Side-chain substitutions in a nanobody against a Terriglobus ACT domain protein

The target is an ACT domain-containing protein from Terriglobus, and the sequence used may be just one domain of it. The site covers one face of a helix and a neighbouring strand.

Target sequence: MTWTFELSATQTHLFFQRVLQVFETQRVNIRSFTGESSQNTITITVRFDCEVQHAYRIEALLHRLSGMDTITVQCHP

The binder is a 117-residue nanobody (VHH), which starts as: EVQLVESGGGLVQPGGSLRLSCVGSGRISDVIFMGWYRQAPGQEPEFLARIYSNGKINYADSVKGRFTISRDLAKSTVYLQMDYLKPEDTAVYYCNALDRENLERAWGQGTQVTVSS

Structure prediction before any mutation:
Amino acid sequence: MTWTFELSATQTHLFFQRVLQVFETQRVNIRSFTGESSQNTITITVRFDCEVQHAYRIEALLHRLSGMDTITVQCHP
Amino acid sequence: EVQLVESGGGLVQPGGSLRLSCVGSGRISDVIFMGWYRQAPGQEPEFLARIYSNGKINYADSVKGRFTISRDLAKSTVYLQMDYLKPEDTAVYYCNALDRENLERAWGQGTQVTVSS
């Protein structure tokens, strides 16, 4: 399954790298990663393939990152 | 541990409304968010909405403008108001929550919503 996560966060040190590290640690290949940083906010759209339970685990890990505000999750069959 | 119980599902005509309730107990004060997913037969689960402990709300694009999440902190309850229901909204609706300390996701048993055409 292909997933799209849209992350909204407050600017923190190395936030993009910390997000990427979650995917690397979970051994999940990313199809695309788009990020934009402006003033005190960061938005990231990441697309990747994995099973449902693994996607839920990644979502949980992302939610504990410093600066994370909200995550929108979409699954594409 | 966090425990969740959904209610409010049922059969409704297209264009109708339903309000789902989710009562939380246990470590419910220690969650990052409470929210709603749904799953139709043969489909993958779909994120709908969540309300974070700080009050921020997030909706899936597919339900913006039709669904409204809210909470009653005194009752440890989260609601999903669903308006202008369509046959494609037919699914089992699940409440969920994410425990802050252990990052475990709690799920309710689900409540069936059927929108007949």

Residues are numbered sequentially along each chain, not by an antibody convention. The target's helix presents Tyr56, Arg57, Glu59, Ala60, His63 and Arg64, and its strand presents Asp69 through Val73. Every structure and outcome here comes from a computer model's prediction and scoring of the interface, not from measurement. Each trial modifies the incumbent, the best design so far, and is compared with it.

1. What does R105Y, in the binder's CDR3, do to the starting design? It is predicted to be strongly deleterious. Arg105 forms a salt bridge with the target's Glu59 and a hydrogen bond to the backbone of its Tyr56. With tyrosine there, the nanobody cannot be placed reliably on the target. The long, rigid side chain may be unable to put a donor where those partners need one.

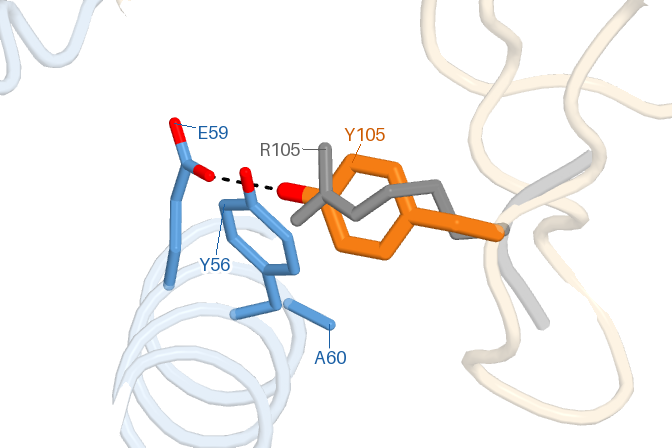
R105Y beside target Tyr56, Glu59 and Ala60, with the old side chain in gray, the new one in orange and target residues in blue. These views use one predicted model apiece and draw its polar contacts as dashes; the text follows the consensus of the predictions, so the two can differ.

2. How does L103F, also in CDR3, fare? It underperforms in silico. Leu103 rests against target Ala60, Leu61 and Arg64, whereas phenylalanine keeps only Arg64. Elsewhere, binder Asn54 gains a hydrogen bond to target Asp69, but packing against target Thr70, Thr72 and Cys75 is reduced. The larger ring may fit the helix poorly and shift the binder.

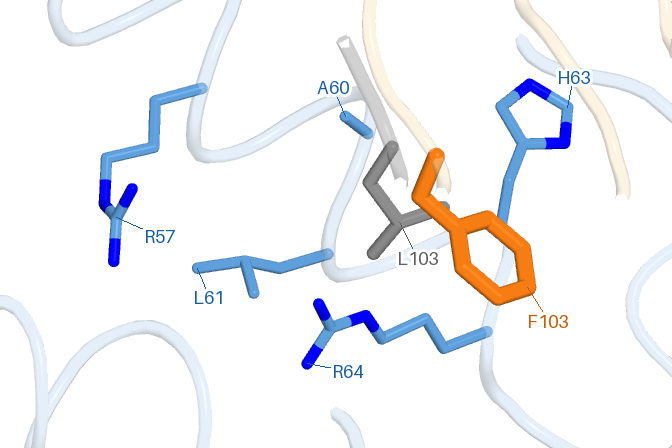
L103F with target Ala60, Leu61 and Arg64.

3. What follows from Y52F in CDR2? The variant comes out far behind in the prediction. Tyr52 lies against target His63 and Thr70 and hydrogen-bonds to His63 and the Ile71 backbone, linking helix and strand. Phenylalanine lacks only the hydroxyl, yet gives no dependable complex, which suggests that those hydrogen bonds matter greatly.

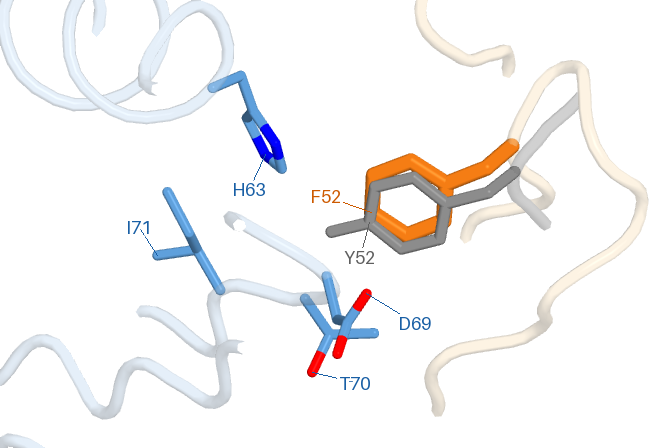
Y52F with target His63, Thr70 and Ile71.

4. What if I32L in CDR1 is combined with R50D in CDR2? The calculation heavily disfavors the pair. In the incumbent, Ile32 touches target His63 and Arg50 forms a salt bridge with target Glu59; the variant's contacts are uncertain. Aspartate would plausibly repel Glu59, although neither substitution is tested alone.

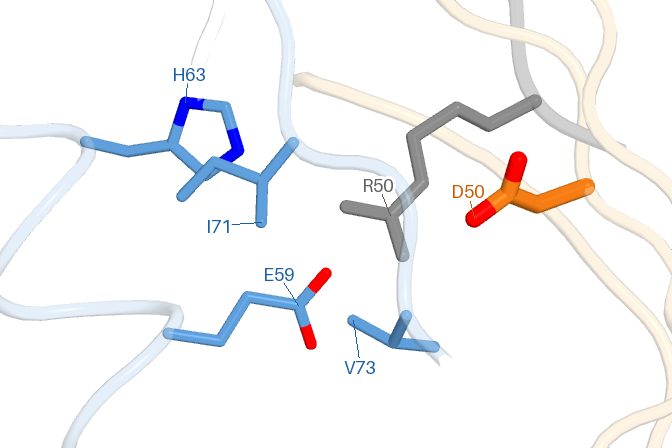
R50D with target Glu59, His63 and Ile71.

5. How does F33N in CDR1 compare with the incumbent? It is far inferior by the score. Phe33 sits against target His63, and with asparagine the model finds no settled arrangement. A small polar amide probably cannot replace the broad surface that a phenyl ring offers to histidine.

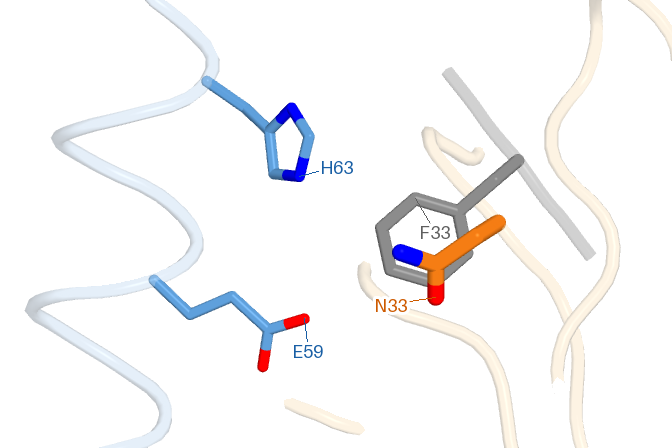
F33N with target Glu59 and His63.

6. What is the effect of Y52H in CDR2? It underperforms badly in silico. Tyrosine's links to target His63, Thr70 and Ile71 give way to an uncertain placement. Histidine is aromatic and can form hydrogen bonds, but is probably too short to reach where the hydroxyl does.

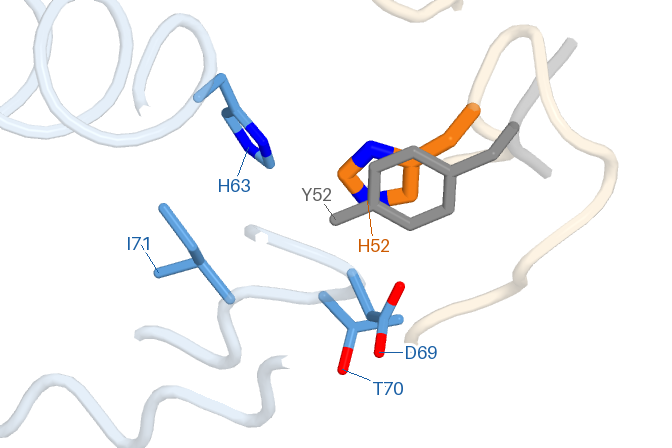
Y52H with target His63, Thr70 and Ile71.

7. Where does F33M leave the design? Far behind in the prediction. The contact between this CDR1 ring and target His63 has no clear successor, as the complex is no longer well defined. Since methionine is hydrophobic too, the position seems to need a flat ring and not just a greasy side chain.

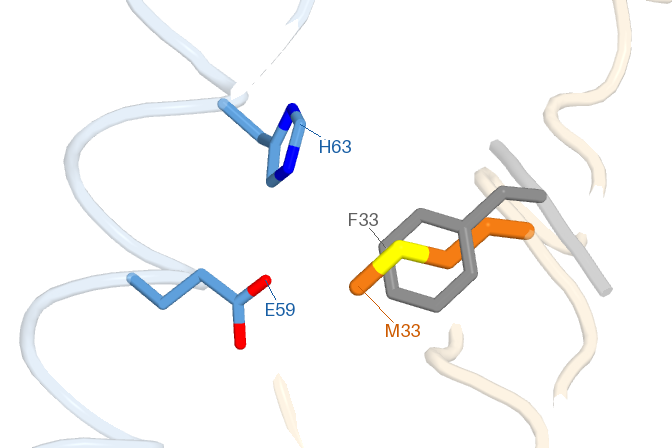
F33M with target Glu59 and His63.

8. What happens when CDR2 takes both R50F and Y52N? Together they are predicted to be highly deleterious. They remove the charge that pairs with target Glu59 and the phenol that reaches target His63 and Ile71, and no trustworthy complex emerges. Either loss could be enough, and this trial cannot separate them.

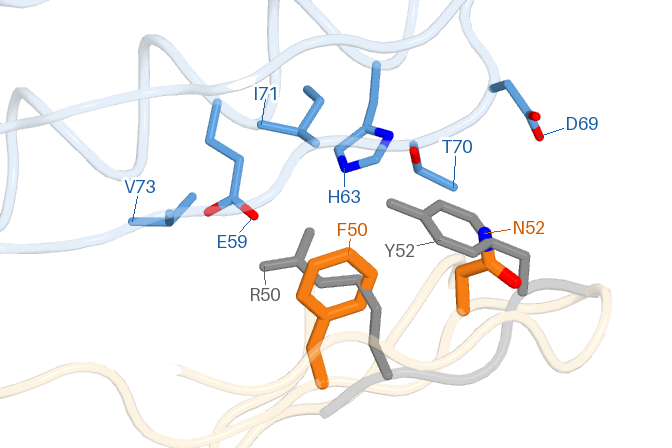
R50F and Y52N with target Glu59, His63, Thr70 and Ile71.

9. How is Y52K in CDR2 judged? It is strongly disfavored by the calculation. Lysine can donate hydrogen bonds, and target Asp69 is nearby, but the binder finds no convincing position. A flexible, charged chain presumably cannot mimic a ring that lies against target His63 and Thr70 while holding a hydroxyl in place.

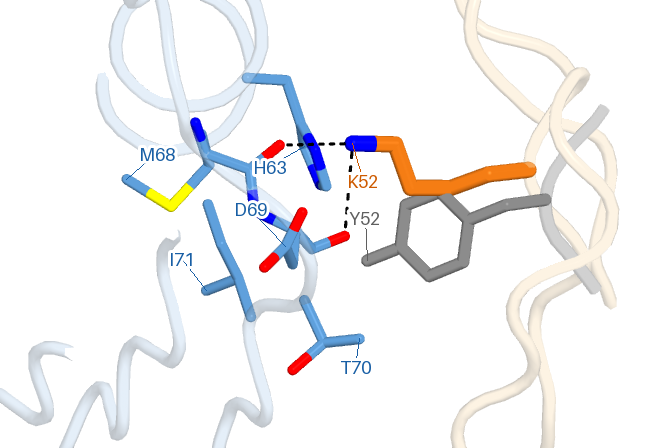
Y52K with target His63, Asp69, Thr70 and Ile71.

10. What does R105H do in CDR3? It outperforms the starting design in silico and becomes the incumbent. Histidine keeps the hydrogen bond to the backbone of target Tyr56, exchanges the salt bridge to target Glu59 for a hydrogen bond, and adds packing against Tyr56. A compact polar side chain apparently serves both partners, so arginine's salt bridge is dispensable.

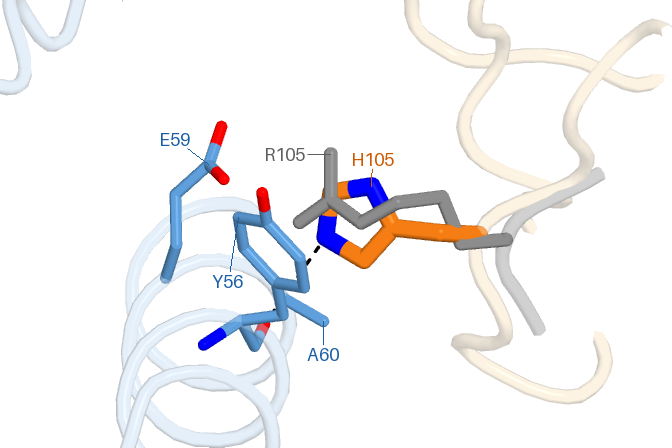
R105H with target Tyr56, Glu59 and Ala60.

11. With His105 in place, what comes of K56R in CDR2? It is predicted to be about neutral, and lysine stays. Lys56 forms a salt bridge with target Asp69, while arginine instead leans against Asp69 and Thr70. The added packing may roughly offset the lost ion pair.

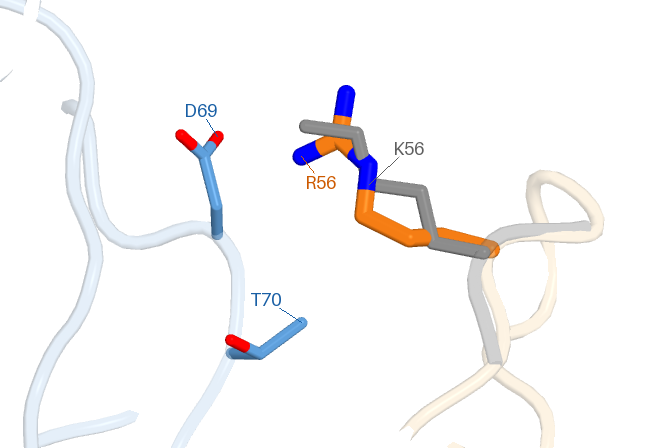
K56R with target Asp69 and Thr70.

12. How does the incumbent respond to Y52E in CDR2? The result is much inferior by the score. No reliable contacts replace those of tyrosine with target His63, Thr70 and Ile71. Glutamate has neither a ring nor a hydroxyl donor, and like phenylalanine, histidine and lysine it probably fails because the site calls for both.

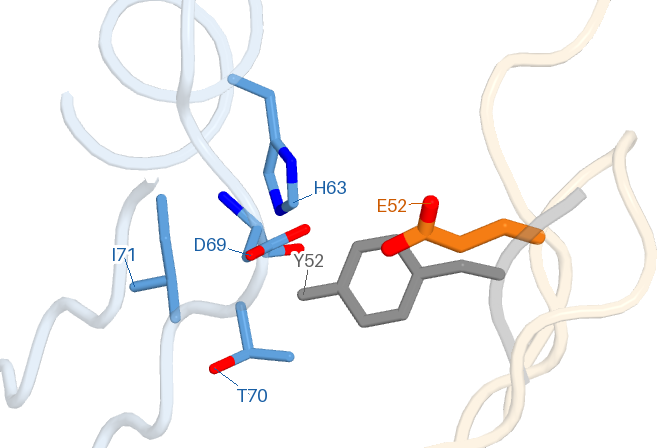
Y52E with target His63, Asp69, Thr70 and Ile71.

13. What about L103D in CDR3? It comes out behind in the prediction. In the incumbent, Leu103 contacts target Ala60 and Arg64, and its backbone hydrogen-bonds to target Arg57. Aspartate forms salt bridges with both arginines and still touches Arg64, but loses Ala60 and the backbone bond. The new ion pairs may not repay the cost of stripping water from a carboxylate.

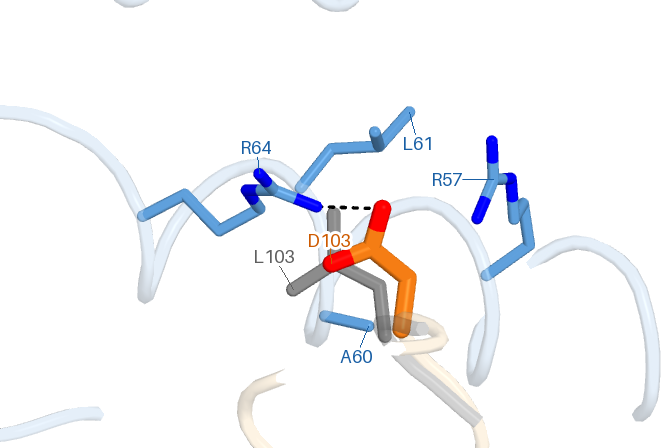
L103D with target Arg57, Ala60 and Arg64.

14. What results from F33Y in CDR1 together with R100W in CDR3? The calculation disfavors the combination. Tyr33 keeps the contact with target His63 and adds packing and a hydrogen bond to target Glu59. Arg100 only grazes target Arg64, and tryptophan only brushes His63 and Arg64. These contacts do not explain the decline, and neither substitution can be singled out.

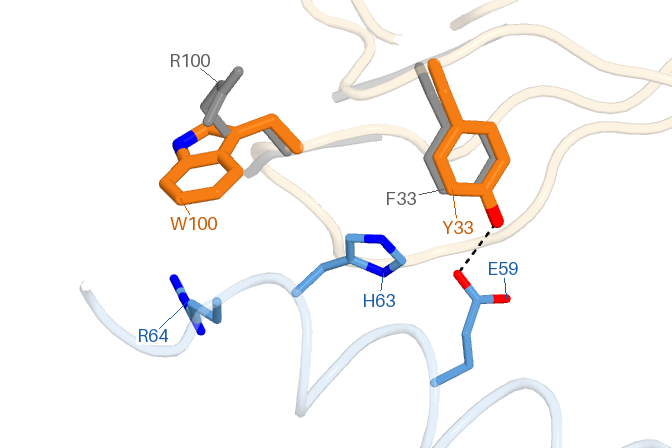
F33Y and R100W with target Glu59, His63 and Arg64.

15. How do N54R in CDR2 and H105Y in CDR3 perform together? They underperform by a wide margin in silico. Asn54 has no consistent partner, whereas His105 engages target Tyr56 and Glu59, and the variant cannot be placed with any certainty. Trial 1 makes tyrosine the likelier cause, though Arg54 may contribute.

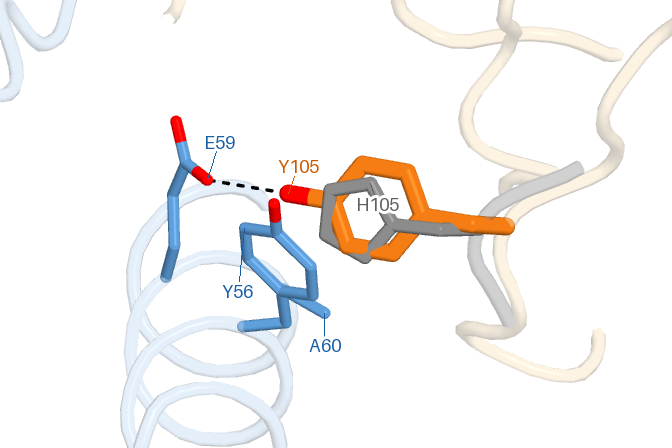
H105Y with target Tyr56, Glu59 and Ala60.

16. And if H105Y is paired with N102D, also in CDR3? This is predicted to be severely deleterious. Asn102 only skims target Arg57, and whether aspartate would pair with it is unclear because the modelled complex is unreliable. Losing the bonds from His105 to target Tyr56 and Glu59 is again a plausible cause, as every design with Tyr105 fares similarly.

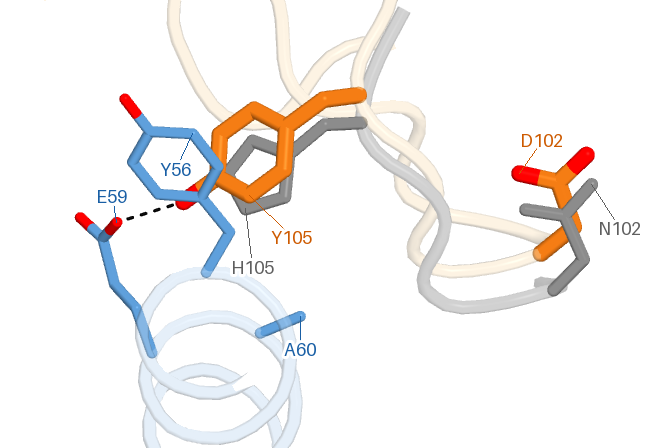
H105Y and N102D with target Tyr56, Glu59 and Ala60.

17. What do the adjacent CDR3 substitutions E104D and H105Q do? They come out ahead in the prediction, and both are kept. Glu104 has no lasting contact, whereas the shorter aspartate lies against target Arg57 and forms a salt bridge with it. Gln105 retains histidine's hydrogen bonds to target Glu59 and the Tyr56 backbone, without the packing. Elsewhere, binder Tyr37 regains a hydrogen bond to Glu59, binder Arg50 meets target His63, and binder Glu44 exchanges target Met1 for Pro77, while binder Leu103 leaves target Ala60 and Arg64. The new salt bridge may help, but the gain belongs to the pair.

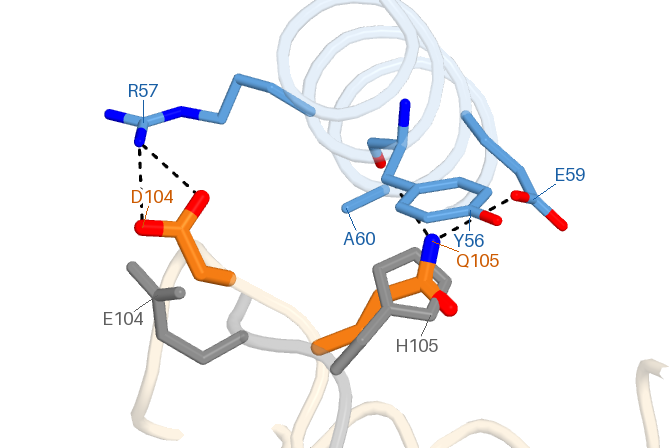
H105Q and E104D with target Tyr56, Arg57 and Glu59.

The best design overall is that of trial 17, which differs from the start by E104D and R105Q. It is far superior to the start by the score, and its interface is predicted with confidence.

Final sequence: EVQLVESGGGLVQPGGSLRLSCVGSGRISDVIFMGWYRQAPGQEPEFLARIYSNGKINYADSVKGRFTISRDLAKSTVYLQMDYLKPEDTAVYYCNALDRENLDQAWGQGTQVTVSS

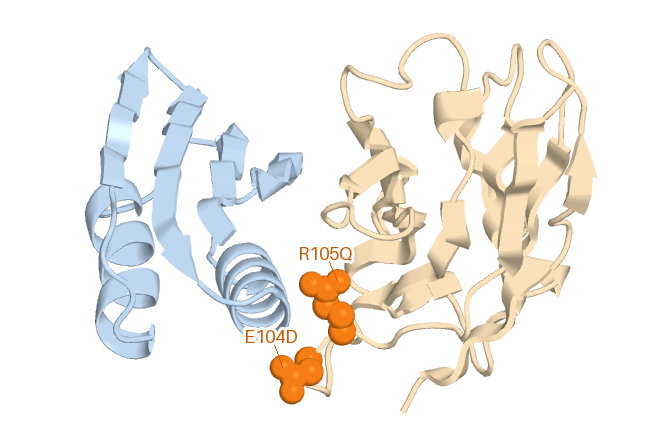
The whole final complex, with the target in pale blue, the binder in pale orange and the side chains that differ from the start as orange spheres.

The predictions favor a binder that spans helix and strand while surrounding the target's Glu59 with hydrogen-bond donors and its His63 with aromatic rings. Binder position 52 needs tyrosine, with both ring and hydroxyl, and position 33 does best with phenylalanine. Binder Arg50 is worth keeping opposite Glu59, although it is only replaced in paired substitutions. Position 56 accepts lysine or arginine beside target Asp69. The binder's framework residues Tyr37, Glu44, Phe47 and Trp107, along with its Asn58 and Leu98, also contribute to the modelled interface but are untested.

In CDR3, the predictions favor a moderately sized donor at 105, either histidine or, better, glutamine together with an Asp104 that faces target Arg57. Leucine is preferred to phenylalanine or aspartate at 103. The calculations argue against tyrosine at 105, non-aromatic residues at 33 and replacing Tyr52, and they warn against assuming that an extra salt bridge or hydrogen bond will improve predicted binding.